Editing a nanobody against a phage tail assembly protein

The surface this nanobody covers on a phage tail assembly protein from the FCB group runs from strands rich in charged side chains, across a hydrophobic patch and an exposed loop, onto neighboring helices. Every structure and outcome here is a computer prediction, not a laboratory measurement.

The target sequence: MEYTLIKPVTKSNGEEIKTVEIRESFTGRDVRTVCNSKGEGDAQVKLVVCATGFSDTFVDNMDARDVNAISKMVKPFFSVGEN

The starting nanobody: QVQLVESGGGLVQPGGSLRLSCAASGSGGRYLYMGWYRQAPGKQRELVAHITRSGRTDYADSVKGRFTISRDNAKNTVYLQMNSLKPEDTAVYYCNESLRYPDDPDGYDDEGYSSWGQGTQVTVSS

Co-folded model of the target and the binder:
């Protein structure tokens, strides 16, 4: 699925990324990456890393609203639906 | 396991054209990015072009306007149309399928997130 950034990311060559590709299925490796995070803020960043394939540094420089939106989009794929 | 098979390389004169193909089989279609990289002798492998699962494309500055990446989702196949070829385009061209964003200087290729083809030689010589 696609997500349109609130704030485009500028690449090193000056070109902008305005739309990002988002994963729709995850594995136990992705769960381990998120669970091995250093607190809730880092876990949110790791969700975006897993979802987009961006590095930690790339995600660290994204707009916070985009990080929050992407993490919320993909968080349900890590849940089994418990009441 | 995804298998990537490149074809379409060869010898061509400067100004000529080639079309590379990369067919994915096995667990294909779980990538976010497919792309072409190239490696000339004595140089590091460099990104040439990539295409996202949704069809968005991006190109290295050195090939913009000359190369076009495209795909056929029904065949799980990615193409690289190379026009106006120059001697500096001479390299082994590799197809890649990845869950990692390819144009990220802090990114790295890790096993289980990427698959690579064996490469196809492109030689541009007069």
């Amino acid at each position: 699925m696609e997500y349109t950034l609130i704030k485009p990311v500028t690449k090193s060559n000056g070109e902008e990324i305005k739309t990002v590709e988002i994963r729709e299925s995850f594995t136990g490796r992705d769960v381990r990456t998120v669970c091995n995070s250093k607190g809730e803020g880092d876990a949110q960043v790791k969700l975006v890393v897993c979802a987009t394939g961006f590095s930690d540094t790339f995600v660290d420089n994204m707009d916070a609203r985009d990080v929050n939106a992407i993490s919320k989009m993909v968080k349900p794929f890590f849940s089994v639906g418990e009441n | 396991q995804v298998q990537l098979v490149e074809s379409g390389g060869g010898l061509v004169q400067p100004g000529g054209s080639l079309r590379l193909s990369c067919a994915a089989s096995g667990s294909g279609g779980r990538y976010l990015y497919m792309g072409w990289y190239r490696q000339a002798p004595g140089k590091q492998r460099e990104l040439v072009a990539h295409i996202t699962r949704s069809g968005r494309t991006d190109y290295a500055d050195s090939v913009k306007g000359r190369f076009t990446i495209s795909r056929d989702n029904a065949k799980n196949t990615v193409y690289l149309q190379m026009n106006s070829l120059k001697p500096e385009d001479t390299a082994v061209y590799y197809c890649n399928e990845s869950l990692r964003y390819p144009d990220d200087p802090d990114g790295y290729d890790d096993e289980g997130y990427s698959s690579w083809g064996q490469g196809t030689q492109v030689t541009v010589s007069s």

Residues are numbered sequentially along each chain, not by an antibody scheme.

If we make Y113N in CDR3, do we lose affinity? No, predicted affinity is about the same. The binder's Tyr113 rests against target Arg29 and hydrogen-bonds to Asp30, while asparagine makes no lasting contact. Binder Tyr108 picks up a bond to target Asp30 and touches Thr33, which may compensate. The edit is not carried forward.

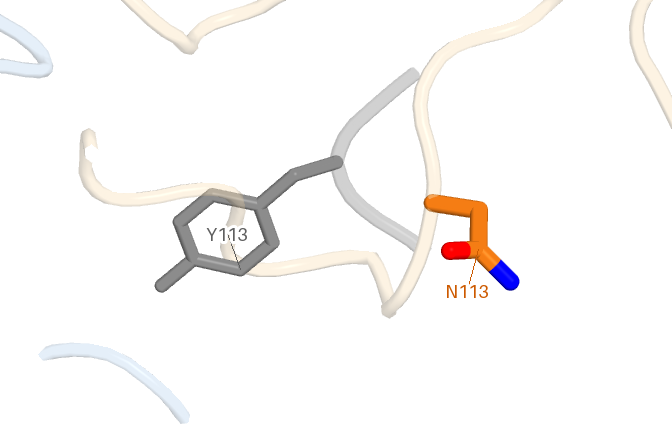
Y113N, with the old side chain gray and the new one orange; target residues, blue in close-ups, are too distant to appear here. These views use one predicted model apiece and draw its polar contacts as dashes; the text goes by what most predictions agree on, which may be fewer bonds.

Would Y101H, D104F and G112A together count as affinity maturation? No, they erode predicted affinity severely. The binder's Tyr101 lies on the target's hydrophobic patch of Ile17, Phe54 and Phe58, and its Asp104 hydrogen-bonds to target Ser55. Binder Gly112 only grazes the surface. This CDR3 variant cannot be placed reliably, so we cannot single out one edit.

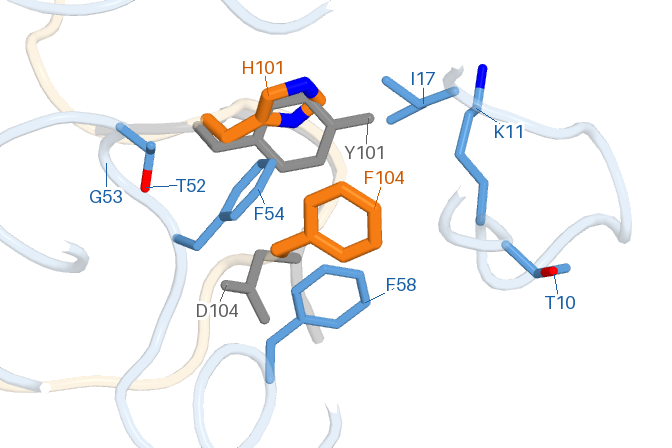
Y101H and D104F near target Ile17, Phe54 and Phe58.

What happens to binding in the D110T variant? It is predicted to drop sharply. Asp110 in CDR3 forms a salt bridge with target Arg29, whereas neutral threonine finds no steady partner. That charge pair probably anchors this part of the loop.

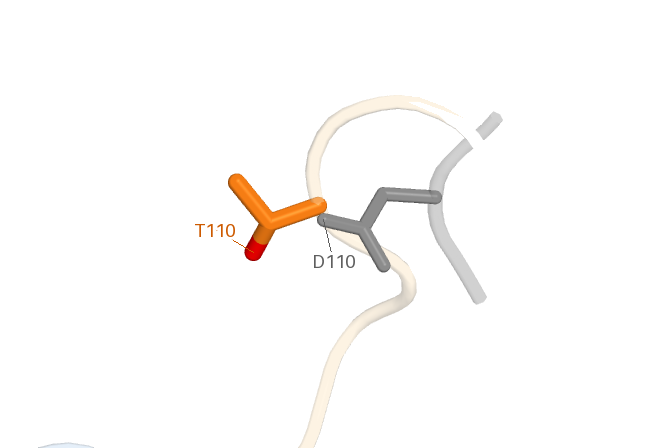
D110T, with the old binder overlaid on the new pose and no target residue near enough to draw.

Would D103A disrupt binding to the target? Yes, modelled binding weakens. Alanine removes the carboxylate through which CDR3's Asp103 pairs with target Lys11, and binder Asp106 also loses contact with target Thr57. A second basic residue on the target seems to want an acidic partner.

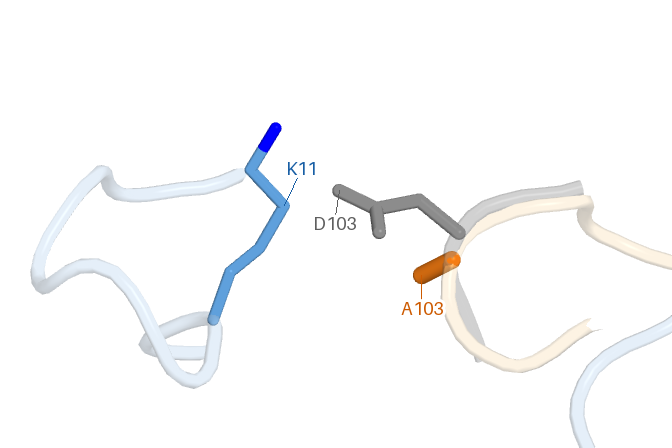
D103A beside target Lys11.

If we make D104Y, do we lose affinity? Yes, computed affinity falls. The binder's Asp104 hydrogen-bonds to both the backbone and side chain of target Ser55 and leans on Phe58. Tyrosine keeps none of this, suggesting that the spot suits a short hydrogen-bond acceptor despite its aromatic neighbors.

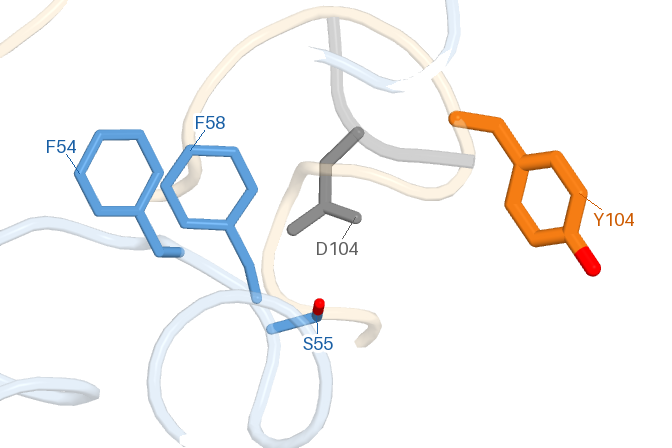
D104Y with target Phe54, Ser55 and Phe58.

Would L99V be an affinity-maturing edit? No, it lowers predicted affinity. Leu99 in CDR3 sits against target Arg23, and so does valine, so the contacts do not explain the loss. Perhaps the shorter side chain fits less snugly.

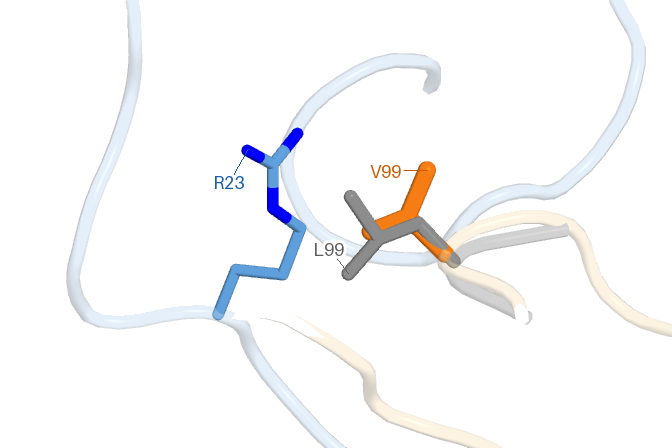
L99V next to target Arg23.

What happens to binding with L32I, S54D and D104G? It is expected to go far down, and no dependable pose emerges. In the best design so far, CDR1's Leu32 touches target Glu21, Arg23 and Thr52, while CDR2's Ser54 hydrogen-bonds to target Glu2 and Glu21. Aspartate might repel those glutamates, and glycine lacks the side chain that holds target Ser55, but the effects cannot be separated.

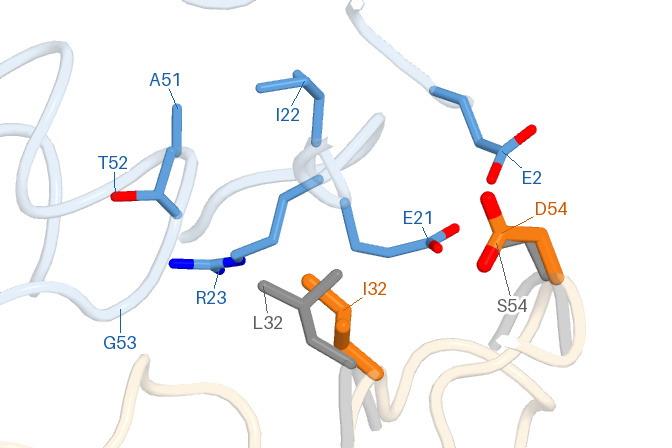
L32I and S54D, overlaid on the earlier pose, near target Glu2, Glu21, Arg23 and Thr52.

Would L99I disrupt binding? Yes, predicted binding suffers. Isoleucine still meets target Arg23, and binder Tyr113 even gains a hydrogen bond to target Arg29, so the contacts again offer no explanation. Valine and isoleucine both branch next to the backbone, a shape this position may tolerate poorly.

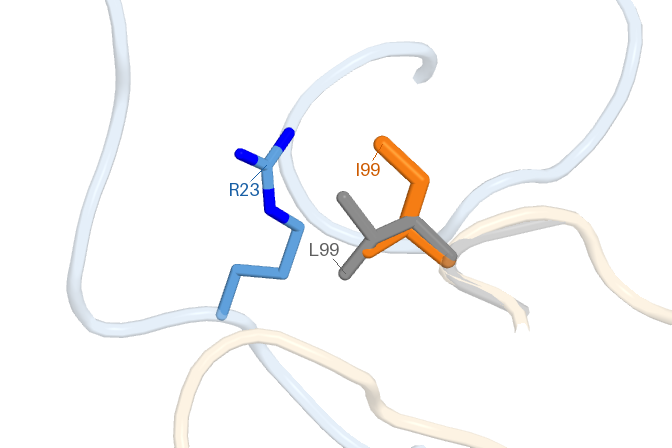
L99I next to target Arg23.

If we combine Y33R, Y101W and G107L, do we lose affinity? Yes, predicted affinity falls steeply, with no trustworthy pose. The binder gives up the Tyr33 side chain that bonds to the backbone of target Thr52, enlarges its ring on the hydrophobic patch, and adds bulk where its Gly107 skims target Ser55. Any of these could be responsible.

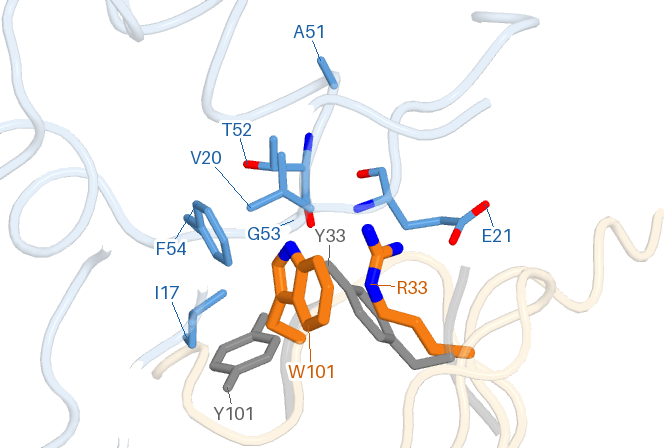
Y101W and Y33R, overlaid on the earlier pose, near target Ile17, Glu21, Thr52 and Phe54.

Would R53K, Y101F and D103E together mature affinity? Yes, predicted affinity rises, and this becomes the best design so far. Binder Phe101 keeps the hydrophobic patch and the backbone bond to target Gly53, so the hydroxyl appears dispensable. Binder Glu103 retains the salt bridge to target Lys11, while Lys53 in CDR2 only brushes target Glu21, where arginine rested.

Elsewhere, binder Tyr108 gains hydrogen bonds to target Asp30 and the Gly53 backbone and touches Cys50, though some other contacts lapse, including the bond from binder Ser54 to target Glu2. A better-seated CDR3 may explain the gain, but no single edit can claim it.

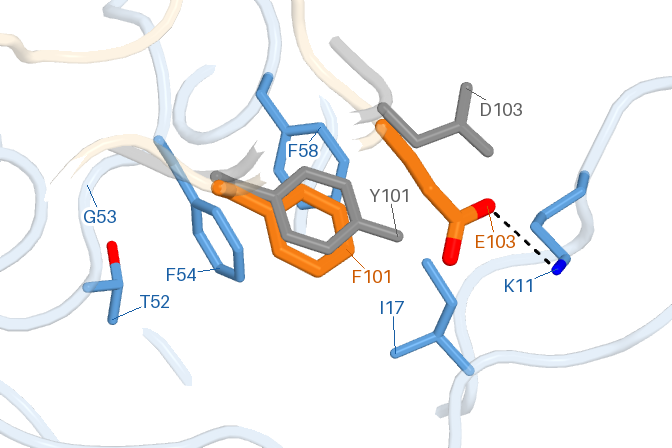
Y101F and D103E with target Lys11, Ile17, Phe54 and Phe58.

What happens to binding when L32P, T52R and L99P are added? It is predicted to go down. The binder's Arg52 trades threonine's hydrogen bond to target Glu21 for bonds to Thr19. Both prolines still touch target Arg23, but Pro32 loses target Thr52, and binder Tyr108 loses a backbone bond to target Phe54. The rigid prolines may distort the loops, though the arginine could also be at fault.

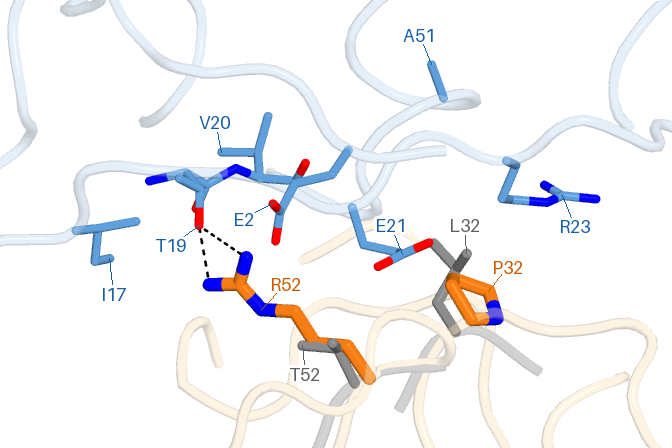
L32P and T52R near target Thr19, Glu21 and Arg23.

Would D58Y, L99S and G107Q disrupt binding? Yes, modelled binding is badly disrupted, and the pose is uncertain. Tyrosine removes the charge that pairs CDR2's Asp58 with target Lys11, though that charge also sits near target Glu15. Serine offers target Arg23 less surface than leucine, and glutamine may crowd the target loop around Phe54. Their shares in the loss are unknown.

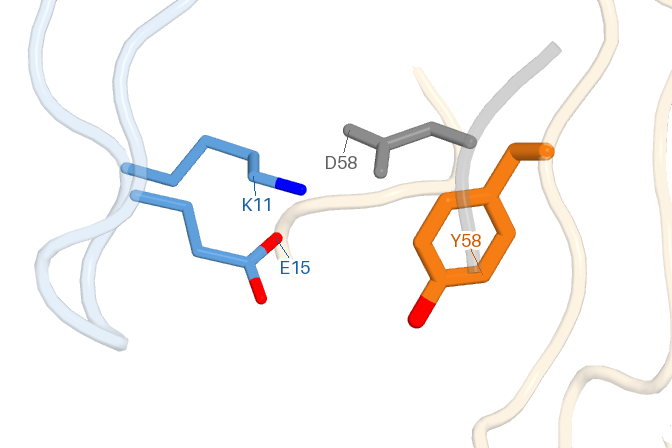
D58Y with target Lys11 and Glu15.

If we make K53E, F101V and Y113R, do we lose affinity? Yes, computed affinity plunges, and the variant has no convincing placement. Plausibly, valine covers too little of the hydrophobic patch, glutamate repels target Glu21, or arginine sits poorly where tyrosine now touches target Thr27.

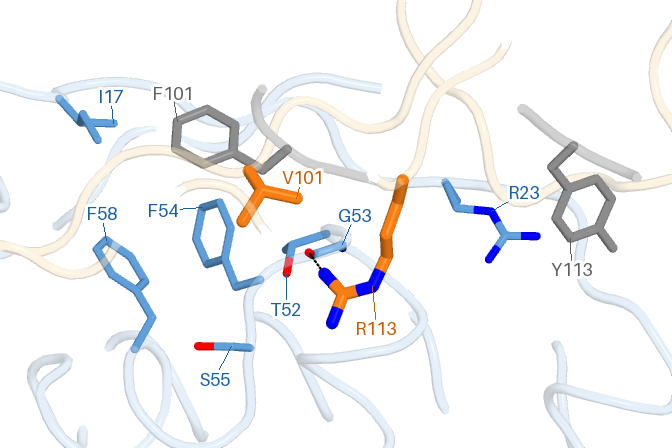
F101V and Y113R with target Ile17, Arg23, Phe54 and Phe58.

Would Y33N be an affinity-maturing edit? No, it erodes predicted affinity drastically, leaving no reliable pose. Tyr33 in CDR1 hydrogen-bonds to the backbone of target Thr52. Asparagine can form hydrogen bonds too, but it probably lacks the necessary reach and bulk.

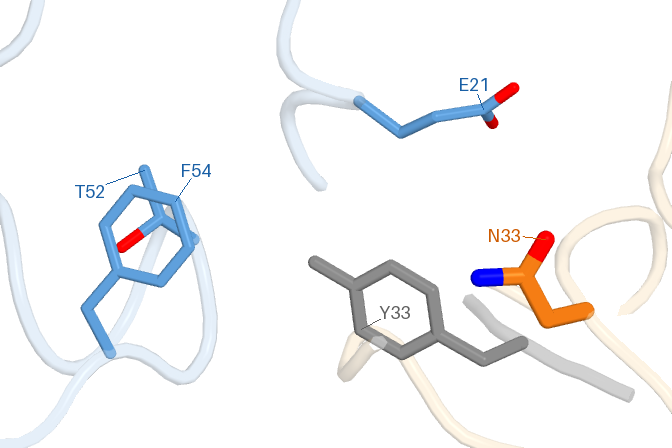
Y33N near target Glu21, Thr52 and Phe54.

What happens to binding in the L32T variant? It is predicted to go up, making this the best design so far. The binder's Leu32 contacts target Glu21, Arg23 and Thr52, while threonine keeps only Glu21, so the contacts do not account for the gain. A smaller, polar side chain may sit more comfortably beside these charges.

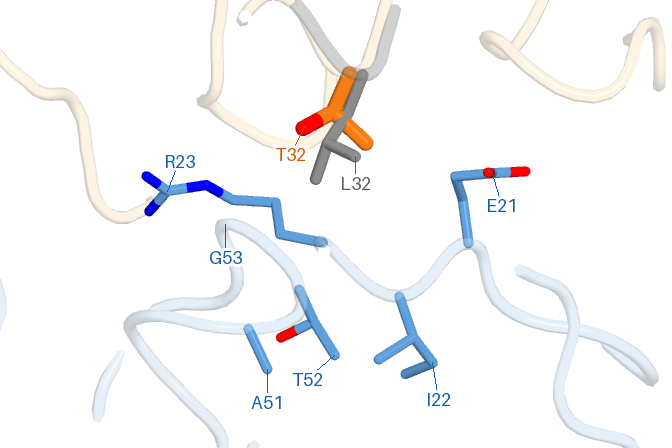
L32T near target Glu21, Arg23 and Thr52.

Would K53R, F101Y and E103D disrupt binding? Yes, restoring these starting residues while keeping binder Thr32 weakens predicted binding. The hydrophobic contacts and the salt bridge to target Lys11 survive, but binder Tyr108 loses target Asp30, Thr33 and Val49. New contacts with target Arg29 and Thr57 apparently do not compensate, supporting the idea that the earlier trio helps seat CDR3.

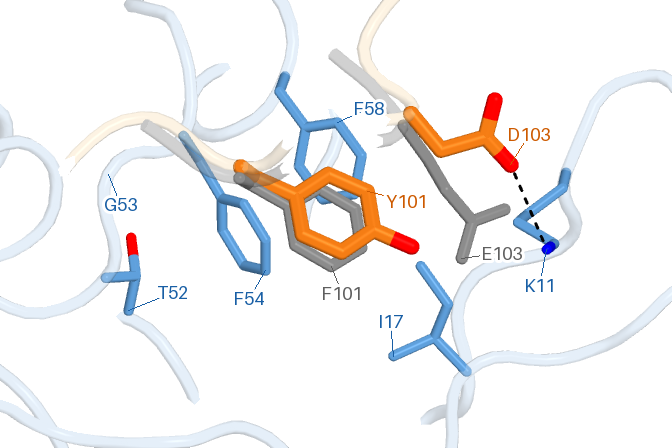
F101Y and E103D with target Lys11, Ile17, Phe54 and Phe58.

The best design overall carries L32T, R53K, Y101F and D103E. It is predicted to bind far better than the start, with moderate confidence in its modelled interface.

Its sequence: QVQLVESGGGLVQPGGSLRLSCAASGSGGRYTYMGWYRQAPGKQRELVAHITKSGRTDYADSVKGRFTISRDNAKNTVYLQMNSLKPEDTAVYYCNESLRFPEDPDGYDDEGYSSWGQGTQVTVSS

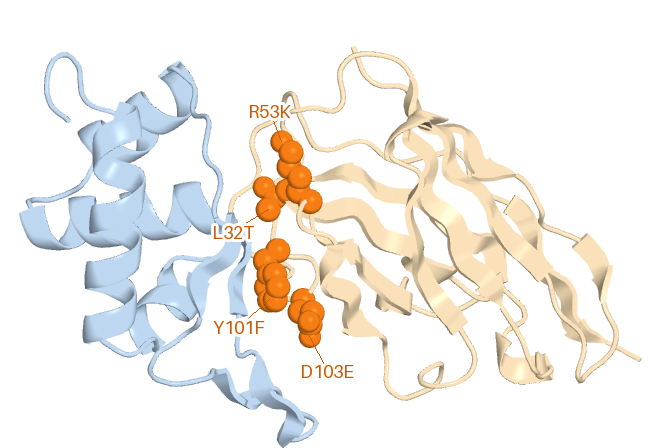
The final complex, with the target pale blue, the binder pale orange and side chains that differ from the start as orange spheres.

So what does this target want from a binder? The predictions favor an aromatic ring at binder position 101 over target Ile17, Phe54 and Phe58, with phenylalanine faring best in the company of binder Lys53 and Glu103. They favor acids at binder positions 103 and 110, facing target Lys11 and Arg29. They also favor binder Tyr33 and Asp104 for hydrogen bonds to target Thr52 and Ser55, leucine at 99, and a small, polar threonine at 32. A well-seated binder Tyr108 accompanies the better designs, although no edit tests it directly.

The predictions argue against neutralizing those acids, shortening Tyr33, putting a bulky ring at 104, or replacing Leu99 with even its close relatives valine and isoleucine.